# A helical minibinder against a bacterial UPF0102 protein

Our target is H0V09_08110, a bacterial protein of the UPF0102 family.

Target sequence: MTPDGLCHGARELGNDGESAAALYLESRGFRIAARNLRIGRTEVDLVARKRGTLVFCEVKTRRSARLGLPELAVNARKQQRLLRAAAAYLARHPPAGEVRFDVISVVEDDRGHLRVRHIEGAFRPW

The site runs along a target helix from Gln79 to Arg92, continues through the following loop to Val99 and Phe101, and takes in the tail from Phe123 to Trp126. Our binder is a helical miniprotein of 77 residues.

Starting design: MSEAEEEFLRLIREVREAIERGAPEEIIIWILIRLAARGRRFIREFREELEELKERLRERGIDDVEEFLAALLESAE

This is the structural model for those sequences.
């Protein structure tokens, strides 16, 4: 519970996690091109750009006081959906350079602070 | 020919080979994304080669990939 009495539920942690990931990427020189991009049945958490690189980011958020790395792998079904979503995005937004798929892990500590870990190139489709 | 053009042609050959061997659609899509990442001018420069690939995809009934390639060609006009 925060000192000001605000309630933090699972949905609030999810929003905070995506916001933390976006702020992290911006601090690293990325510009956020899209958030919660919906393409068909797939939603891409963040699309970010830095110089010539376009990154499709999956954000994994977890409320845990104990260290245990979340499963950072993106399963094959999710990888396929992300790949098709990226294709649809690129058809409407021609790329200017490389395309990459990243995972950003956000873990809330005991004090409610969010810790961010960025896994660049978390998977390559085939 | 420049290194960039040679690389683009290599990607085109990769697509052609993937189509011919019946590779999973996801592999073909990934190669096409790498093609698009090289820039619109290369898509325009090698339009005839890409149109050939599009027709091969149509002939094999790989409609989702053909539609993606068609969209790339249209976006590069």
């Amino acid at each position: 519970m925060t000192p000001d009495g605000l309630c933090h539920g699972a949905r609030e942690l999810g929003n905070d996690g995506e916001s933390a990931a976006a702020l992290y990427l911006e601090s690293r020189g990325f510009r956020i091109a899209a958030r919660n991009l919906r393409i068909g049945r797939t939603e891409v958490d963040l699309v970010a750009r830095k110089r010539g690189t376009l990154v499709f980011c999956e954000v994994k958020t977890r409320r845990s006081a104990r260290l245990g790395l979340p499963e950072l792998a993106v399963n094959a079904r999710k990888q396929q959906r992300l790949l098709r979503a990226a294709a649809a995005y690129l058809a409407r937004h021609p790329p200017a350079g490389e395309v990459r798929f990243d995972v950003i892990s956000v873990v809330e500590d005991d004090r409610g602070h969010l810790r961010v870990r960025h896994i660049e190139g978390a998977f390559r489709p085939w | 020919m420049s290194e960039a053009e040679e690389e683009f042609l290599r990607l085109i050959r990769e697509v052609r080979e993937a189509i011919e061997r019946g590779a999973p659609e996801e592999i073909i899509i990934w190669i096409l994304i790498r093609l698009a990442a090289r820039g619109r001018r290369f898509i325009r420069e090698f339009r005839e080669e890409l149109e050939e690939l599009k027709e091969r995809l149509r002939e094999r009934g790989i409609d989702d990939v053909e539609e993606f390639l068609a969209a790339l060609l249209e976006s590069a006009e």

At the outset, the binder's helix 2 lays Ile29, Trp30 and Ile33 against the target's Leu83 and its neighbors. From helix 4, Phe68 rests on the target's Ala87, while the binder's Glu25, Glu26 and Asp64 form salt bridges with the target's Arg84.

Every structure and every effect on binding we discuss comes from computation, with no experiment behind it. Each candidate is built from, and compared with, the best design so far, which we call the working design.

## Helix 3 and the neighboring helices

We begin with Arg47Ala/Lys54Leu/Arg58Glu, and predicted binding is reduced. All three positions lie on the binder's helix 3, and none had a stable contact with the target. The candidate cannot be placed reliably, so contacts offer no explanation, and we keep the starting design.

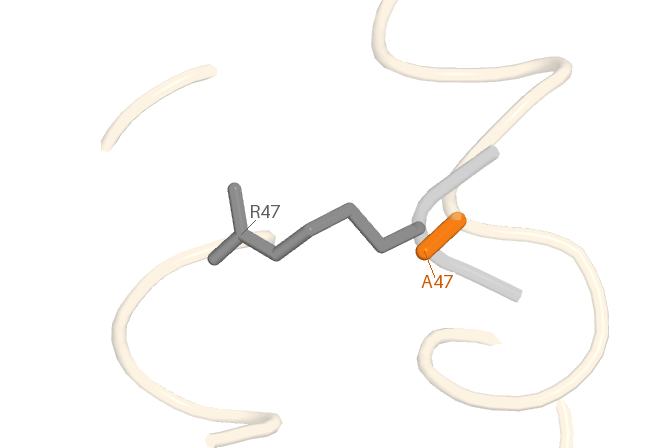
Arg47Ala, with no target residue near enough to draw; in the close-ups, old side chains are gray, new ones orange and target residues blue. Here and below, any dashes link polar atoms that lie close in one sampled model; some don't hold up in repeat predictions, and the text doesn't count them.

Ile29Tyr/Lys54Leu/Arg58Glu is also predicted to bind more weakly. Here one change reaches the interface, where Ile29 lay against the target's Leu83 and Arg84. A tyrosine ring may be too bulky there, but with an uncertain pose and two accompanying changes, we cannot yet tell.

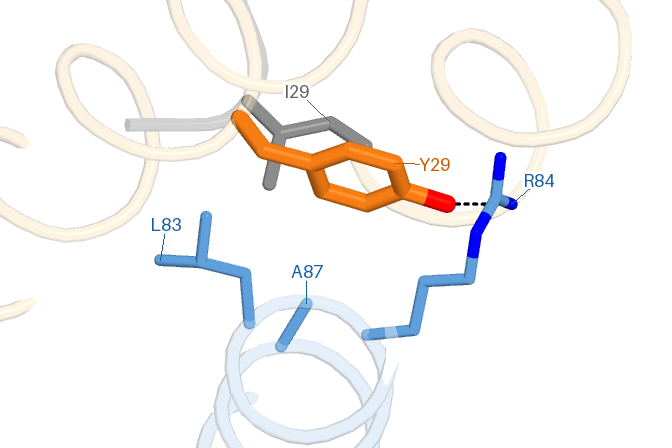
Ile29Tyr beside the target's Leu83, Arg84 and Ala87.

With Glu48Asp, predicted binding is essentially unchanged. This shortens an acidic side chain on helix 3 while keeping its charge, and neither version engages the target. The working design stays as it is.

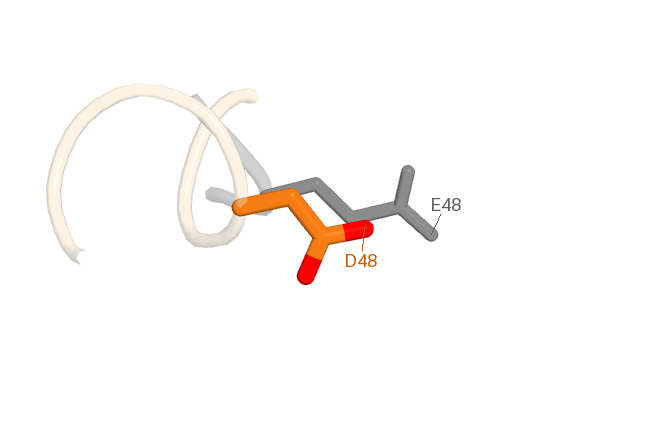
Glu48Asp, with no target residue close enough to show.

Ile27Arg/Lys54Leu/Asp63Glu is expected to enhance affinity, and it becomes the working design. On helix 2, Ile27 leaned on the target's Trp126, and the arginine does so too. Arginine can suit an aromatic partner, offering a long aliphatic stem and a flat, charged tip. Positions 54 and 63 stay clear of the target, although we cannot divide the credit among the three changes.

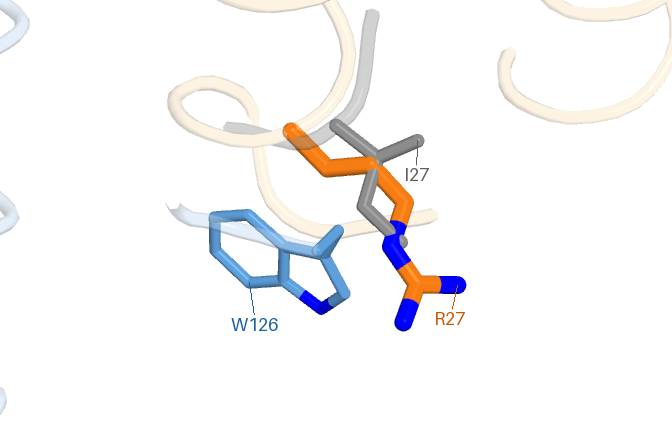
Ile27Arg next to the target's Trp126.

## Where helices 2 and 4 meet the target helix

For Glu26Met/Ala37Pro/Phe68Tyr, predicted binding is greatly reduced. Glu26 lay against the target's Gln80 and Leu83 and paired with Arg84, a salt bridge that methionine cannot make. Ala37 grazed the target's Pro95 and Gly97, and proline could distort helix 2 there. Phe68 covered the target's Ala87, Leu90 and Ala91, and tyrosine adds a polar hydroxyl to that ring. Without a dependable pose, each remains a suspect, and none is kept.

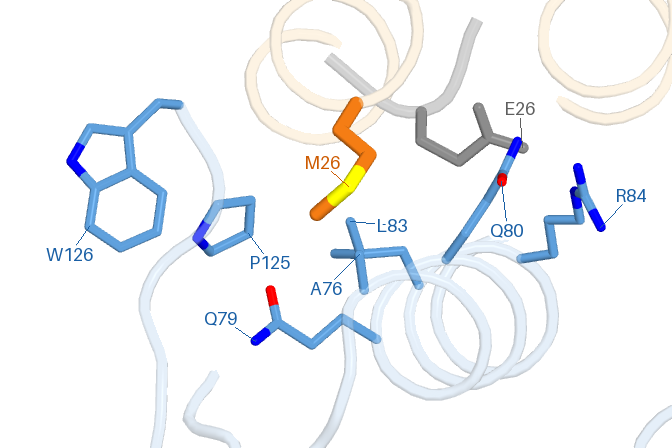
Glu26Met among target residues including Gln79, Gln80, Leu83, Arg84 and Pro125.

The single change Leu32Ile is predicted to bind more tightly, so we carry it forward. Position 32 is on helix 2, yet neither isomer makes a lasting contact with the target. The branching might alter how this helix sits within the binder, but the contacts do not explain the gain.

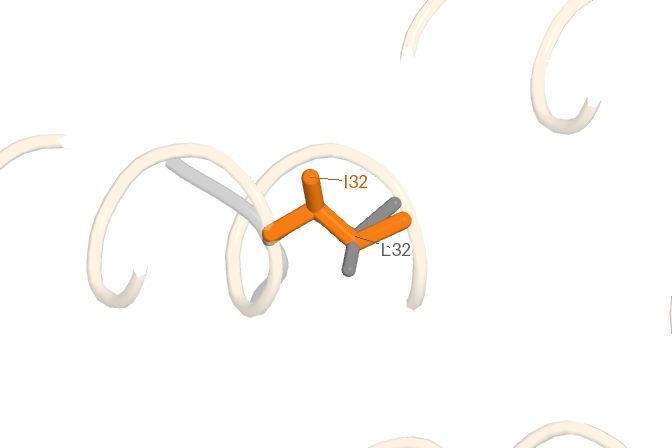
Leu32Ile, with no target residue in drawing range.

## Helix 3 and the middle of the interface

Now we take Arg58Glu alone, and it is expected to be a much weaker binder. The charge on this helix 3 residue is reversed, but it has no stable target contact before or after. The interface gives us no reason for the drop, and Arg58 stays.

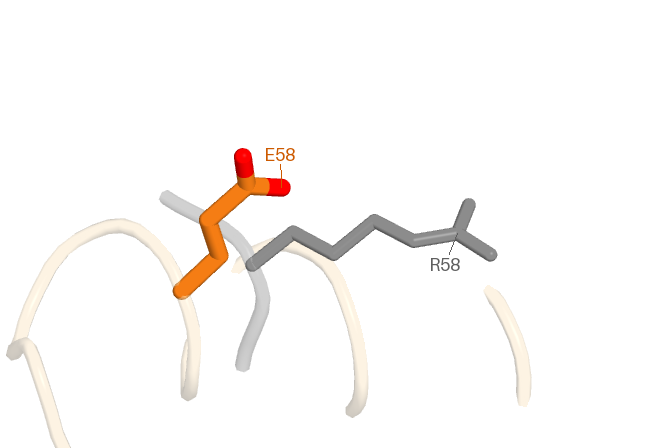
Arg58Glu, with no target residue nearby to draw.

Ile29Tyr/Leu57Ala/Glu66Leu is expected to reduce affinity sharply. In the working design, Ile29 rests against the target's Arg84, while Leu57 on helix 3 and Glu66 on helix 4 sit away from the target. Trimming a leucine could loosen the binder's own packing, and the tyrosine could crowd the interface. No trustworthy pose emerges to settle the matter, and we discard the candidate.

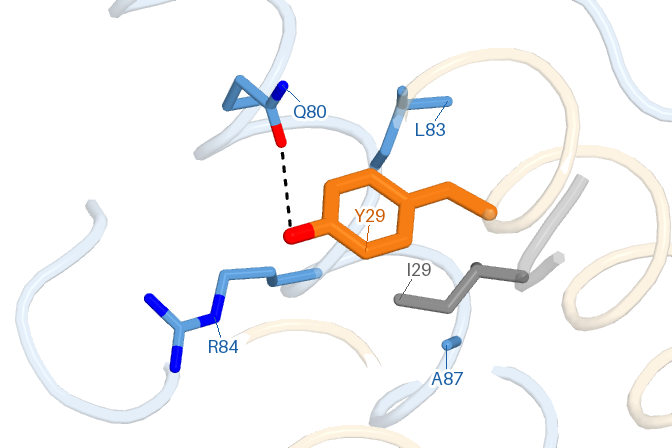
Ile29Tyr near the target's Gln80, Leu83, Arg84 and Ala87.

With Arg47Ala by itself, predicted binding is strongly reduced. Neither side chain holds on to the target, but contacts move elsewhere. Glu26 and Ile33 gain contact with the target's Leu83, and Trp30 trades Leu83 for Val99. Meanwhile, Ala36 loses the target's Pro95 and Phe68 loses Leu90. This suggests that a remote residue can influence how the binding face settles, so we retain Arg47.

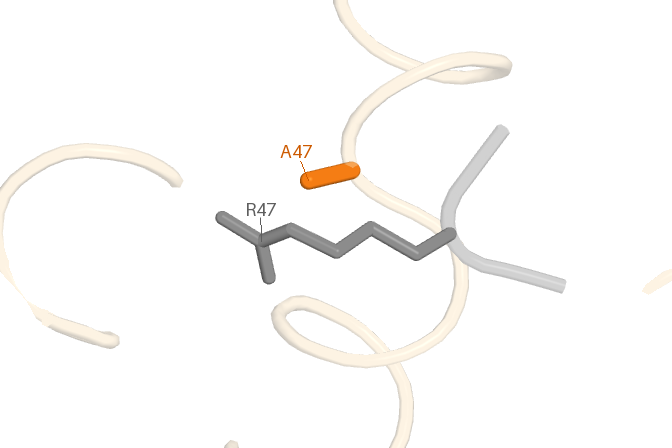
Arg47Ala, with no target residue close enough to appear.

Ile29Tyr on its own is predicted to bind far more weakly. The isoleucine lay against the target's Arg84, and with tyrosine the binder's position becomes uncertain. This time the change is isolated, and we can infer that the large ring suits this spot less well than a compact aliphatic side chain. Ile29 remains.

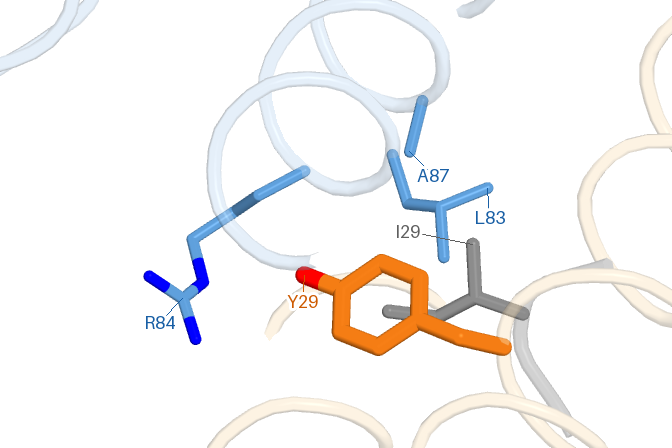
Ile29Tyr facing the target's Leu83, Arg84 and Ala87.

## Helix 4 along the target helix

Ala36Gln/Phe68Lys/Leu72Val is expected to be a far weaker binder, and we set it aside. Ala36 sat against the target's Pro95, Phe68 covered Ala87, Leu90 and Ala91, and Leu72 just reached Leu90. The changes bring polar groups toward these nonpolar partners and shorten the leucine. Lysine could also be repelled by the target's Arg84, but that is conjecture, because the candidate has no reliable pose.

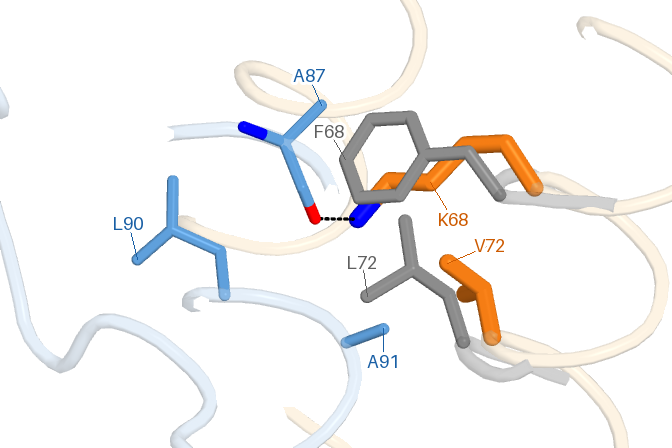
Phe68Lys and Leu72Val beside the target's Ala87, Leu90 and Ala91.

For Arg38Lys/Glu48Asp/Phe68Asp, predicted binding is improved, and all three changes enter the working design. The binder shifts on the target. Where Phe68 covered a nonpolar patch, Asp68 lies against the target's Arg84 and forms a salt bridge with it. Lys38 brushes the target's Pro95, which Arg38 did not, and position 48 stays out of contact.

In the new pose, Trp30 gains the target's Val99, and Ile33 gains Leu83 and Ala86. In exchange, Glu25 gives up its salt bridge and Ile29 its contact with Arg84, while Glu26 leaves Gln80. The new charge pair is a plausible source of the gain, although Phe68Asp is not tested alone.

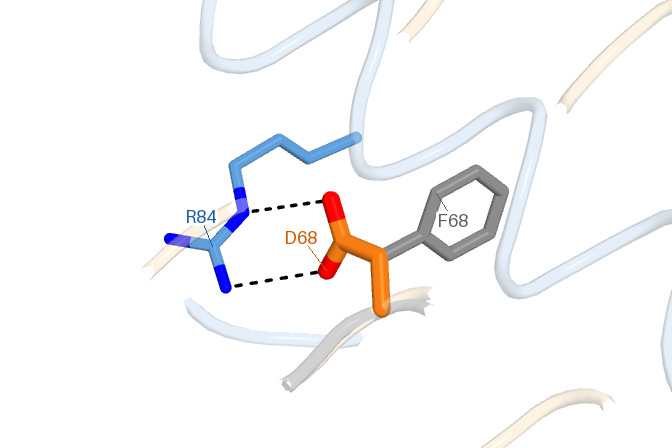
Phe68Asp and the target's Arg84, with the old binder laid onto the new pose.

## Helices 2 and 3 in the shifted pose

We return to Arg58Glu, and now predicted binding is about the same. Once again, neither side chain engages the target. The earlier penalty apparently depends on the surrounding design, in a way that contacts do not reveal. We keep Arg58.

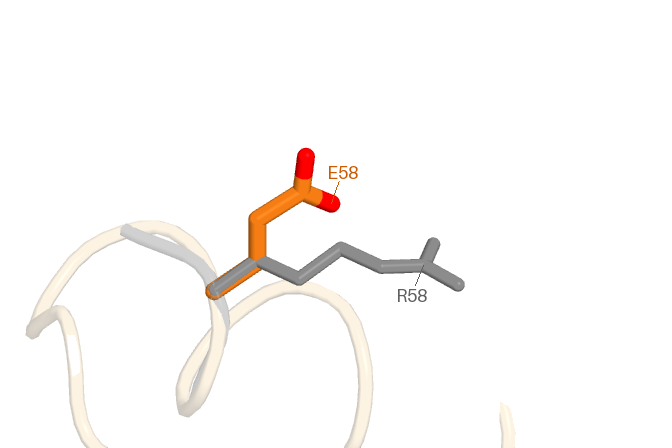
Arg58Glu, again with no target residue near enough to draw.

Ile29Tyr in this setting is expected to reduce affinity greatly. Ile29 touched the target's Leu83, whereas tyrosine reaches Gln80, Leu83 and Arg84 and hydrogen-bonds to that arginine. Ala36 also gains the target's Leu90. But look at helix 4: Glu67 loses its salt bridge to Arg84, and Asp68 no longer nestles against it. The ring seems to win its contacts at the expense of more valuable ones, so we stay with isoleucine.

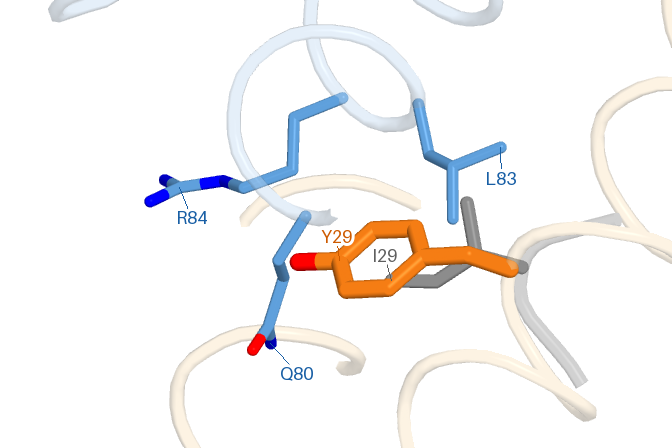
Ile29Tyr against the target's Gln80, Leu83 and Arg84.

## The two ends of helix 2

With Ala37Val, the candidate is predicted to bind much more weakly. Ala37 rests on the target's Leu90, and its backbone hydrogen-bonds to the backbone of Ala96. Valine keeps Leu90 and adds Gly97, but the hydrogen bond disappears. Nearby, Ala36 and Arg40 pick up Leu90, and Trp30 exchanges Val99 for Trp126, while Ile33 loses Ala86 and Ser75 loses Ala91. A branched side chain probably prevents the close approach that the backbones need, and we keep alanine.

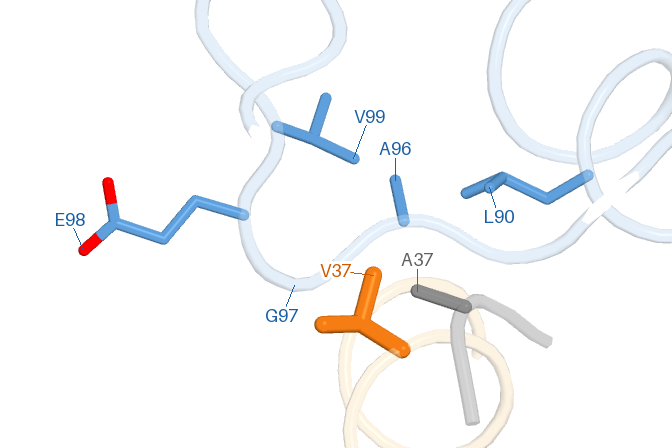
Ala37Val near the target's Leu90 and the stretch from Ala96 to Val99.

Glu25Arg/Ile29Val/Asp64Met leaves predicted binding severely reduced. Glu25 only skimmed the target's Gln80, Ile29 lay on Leu83, and Asp64 both leaned on and salt-bridged Arg84. Together the changes remove two acids, add a positive charge near that arginine and shrink a nonpolar contact. Poorer charge matching is a reasonable guess, but the pose is unresolved and no single change can be blamed. The working design stands.

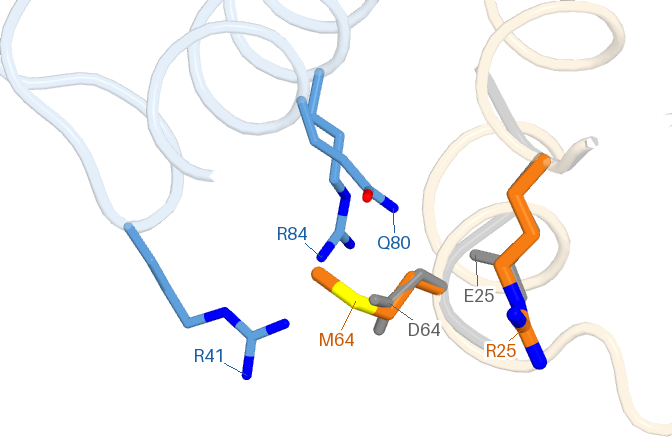
Asp64Met and Glu25Arg with the target's Arg41, Gln80 and Arg84, the candidate laid onto the earlier design's pose.

Glu26Arg is expected to enhance affinity greatly, and we adopt it. Glu26, no longer paired with the target's Arg84, made only glancing contact with Leu83 and Pro125. Arginine lies against both, and it hydrogen-bonds to the target's Gln79 and to the backbone of Arg124 and Pro125. Trp30 also trades the target's Phe101 for Trp126. The likely advantage is reach combined with hydrogen-bond donors, since arginine can satisfy backbone carbonyls where glutamate cannot.

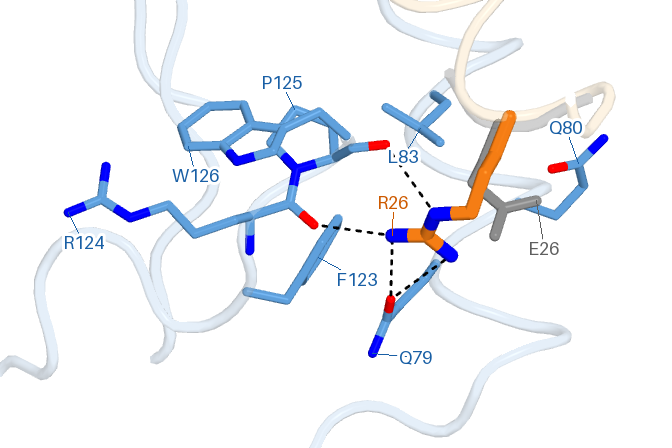
Glu26Arg amid the target's Gln79, Gln80, Leu83 and the tail from Phe123 to Trp126.

Arg26Phe/Lys38Glu/Arg40Thr is predicted to bind far more weakly, and we leave it behind. Phenylalanine could offer nonpolar surface to the target's Leu83 and Pro125, but its ring cannot replace the hydrogen bonds of Arg26. Lys38 only brushed the target's Pro95, and Arg40, on helix 3, lightly touched Ala91 through His93. The loss of Arg26 is the likeliest cause, though the changes come together and the complex cannot be modelled with confidence.

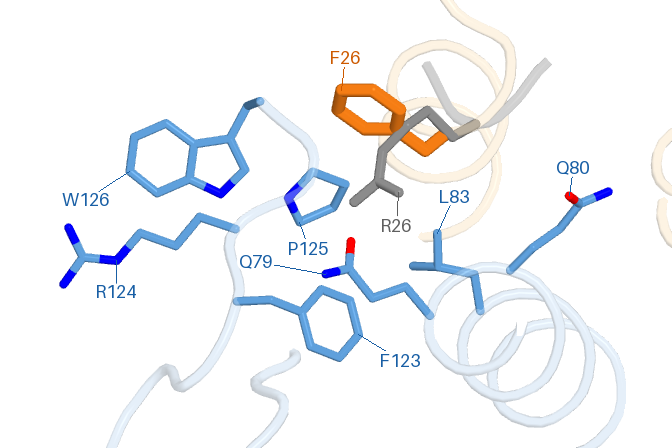
Arg26Phe by the target's Gln79, Gln80, Leu83 and Phe123 through Trp126.

## The whole interface

The best design overall carries Glu26Arg/Ile27Arg/Leu32Ile/Arg38Lys/Glu48Asp/Lys54Leu/Asp63Glu/Phe68Asp. It is predicted to bind far more tightly than the starting design, and its interface is modelled with confidence.

Final design: MSEAEEEFLRLIREVREAIERGAPERRIIWIIIRLAAKGRRFIREFRDELEELLERLRERGIEDVEEDLAALLESAE

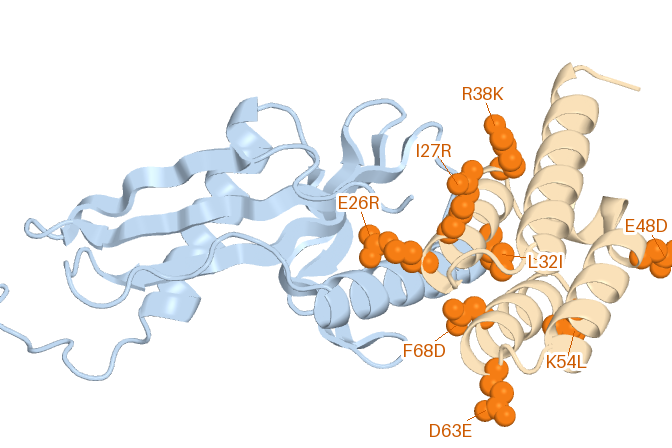
The final complex, with the target pale blue, the binder pale orange and side chains that differ from the start as orange spheres.

So what does this target want? The predictions favor a nonpolar center on the binder's helix 2. Ile29 meets the target's Leu83 and Arg84, Trp30 meets Val99, Pro125 and Trp126, and Ile33 meets Leu83, Ala86, Ala87 and Val99. At one end, they favor a long hydrogen-bond donor, Arg26, linking the target's Gln79 to its tail. At the other, they favor a small residue, Ala37, whose backbone can reach the target's Ala96.

On helix 4, the favored arrangement gathers Asp64, Glu67 and Asp68 around the target's Arg84, with Leu72 and Ser75 resting on Ala91.

The predictions argue against tyrosine at binder position 29 and valine at 37 and, less directly, against removing acids near the target's Arg84 or replacing the binder's Arg26. They also counsel care away from the interface, where Ile32 is favored, losing Arg47 is costly, and the effect of reversing Arg58 depends on the rest of the design.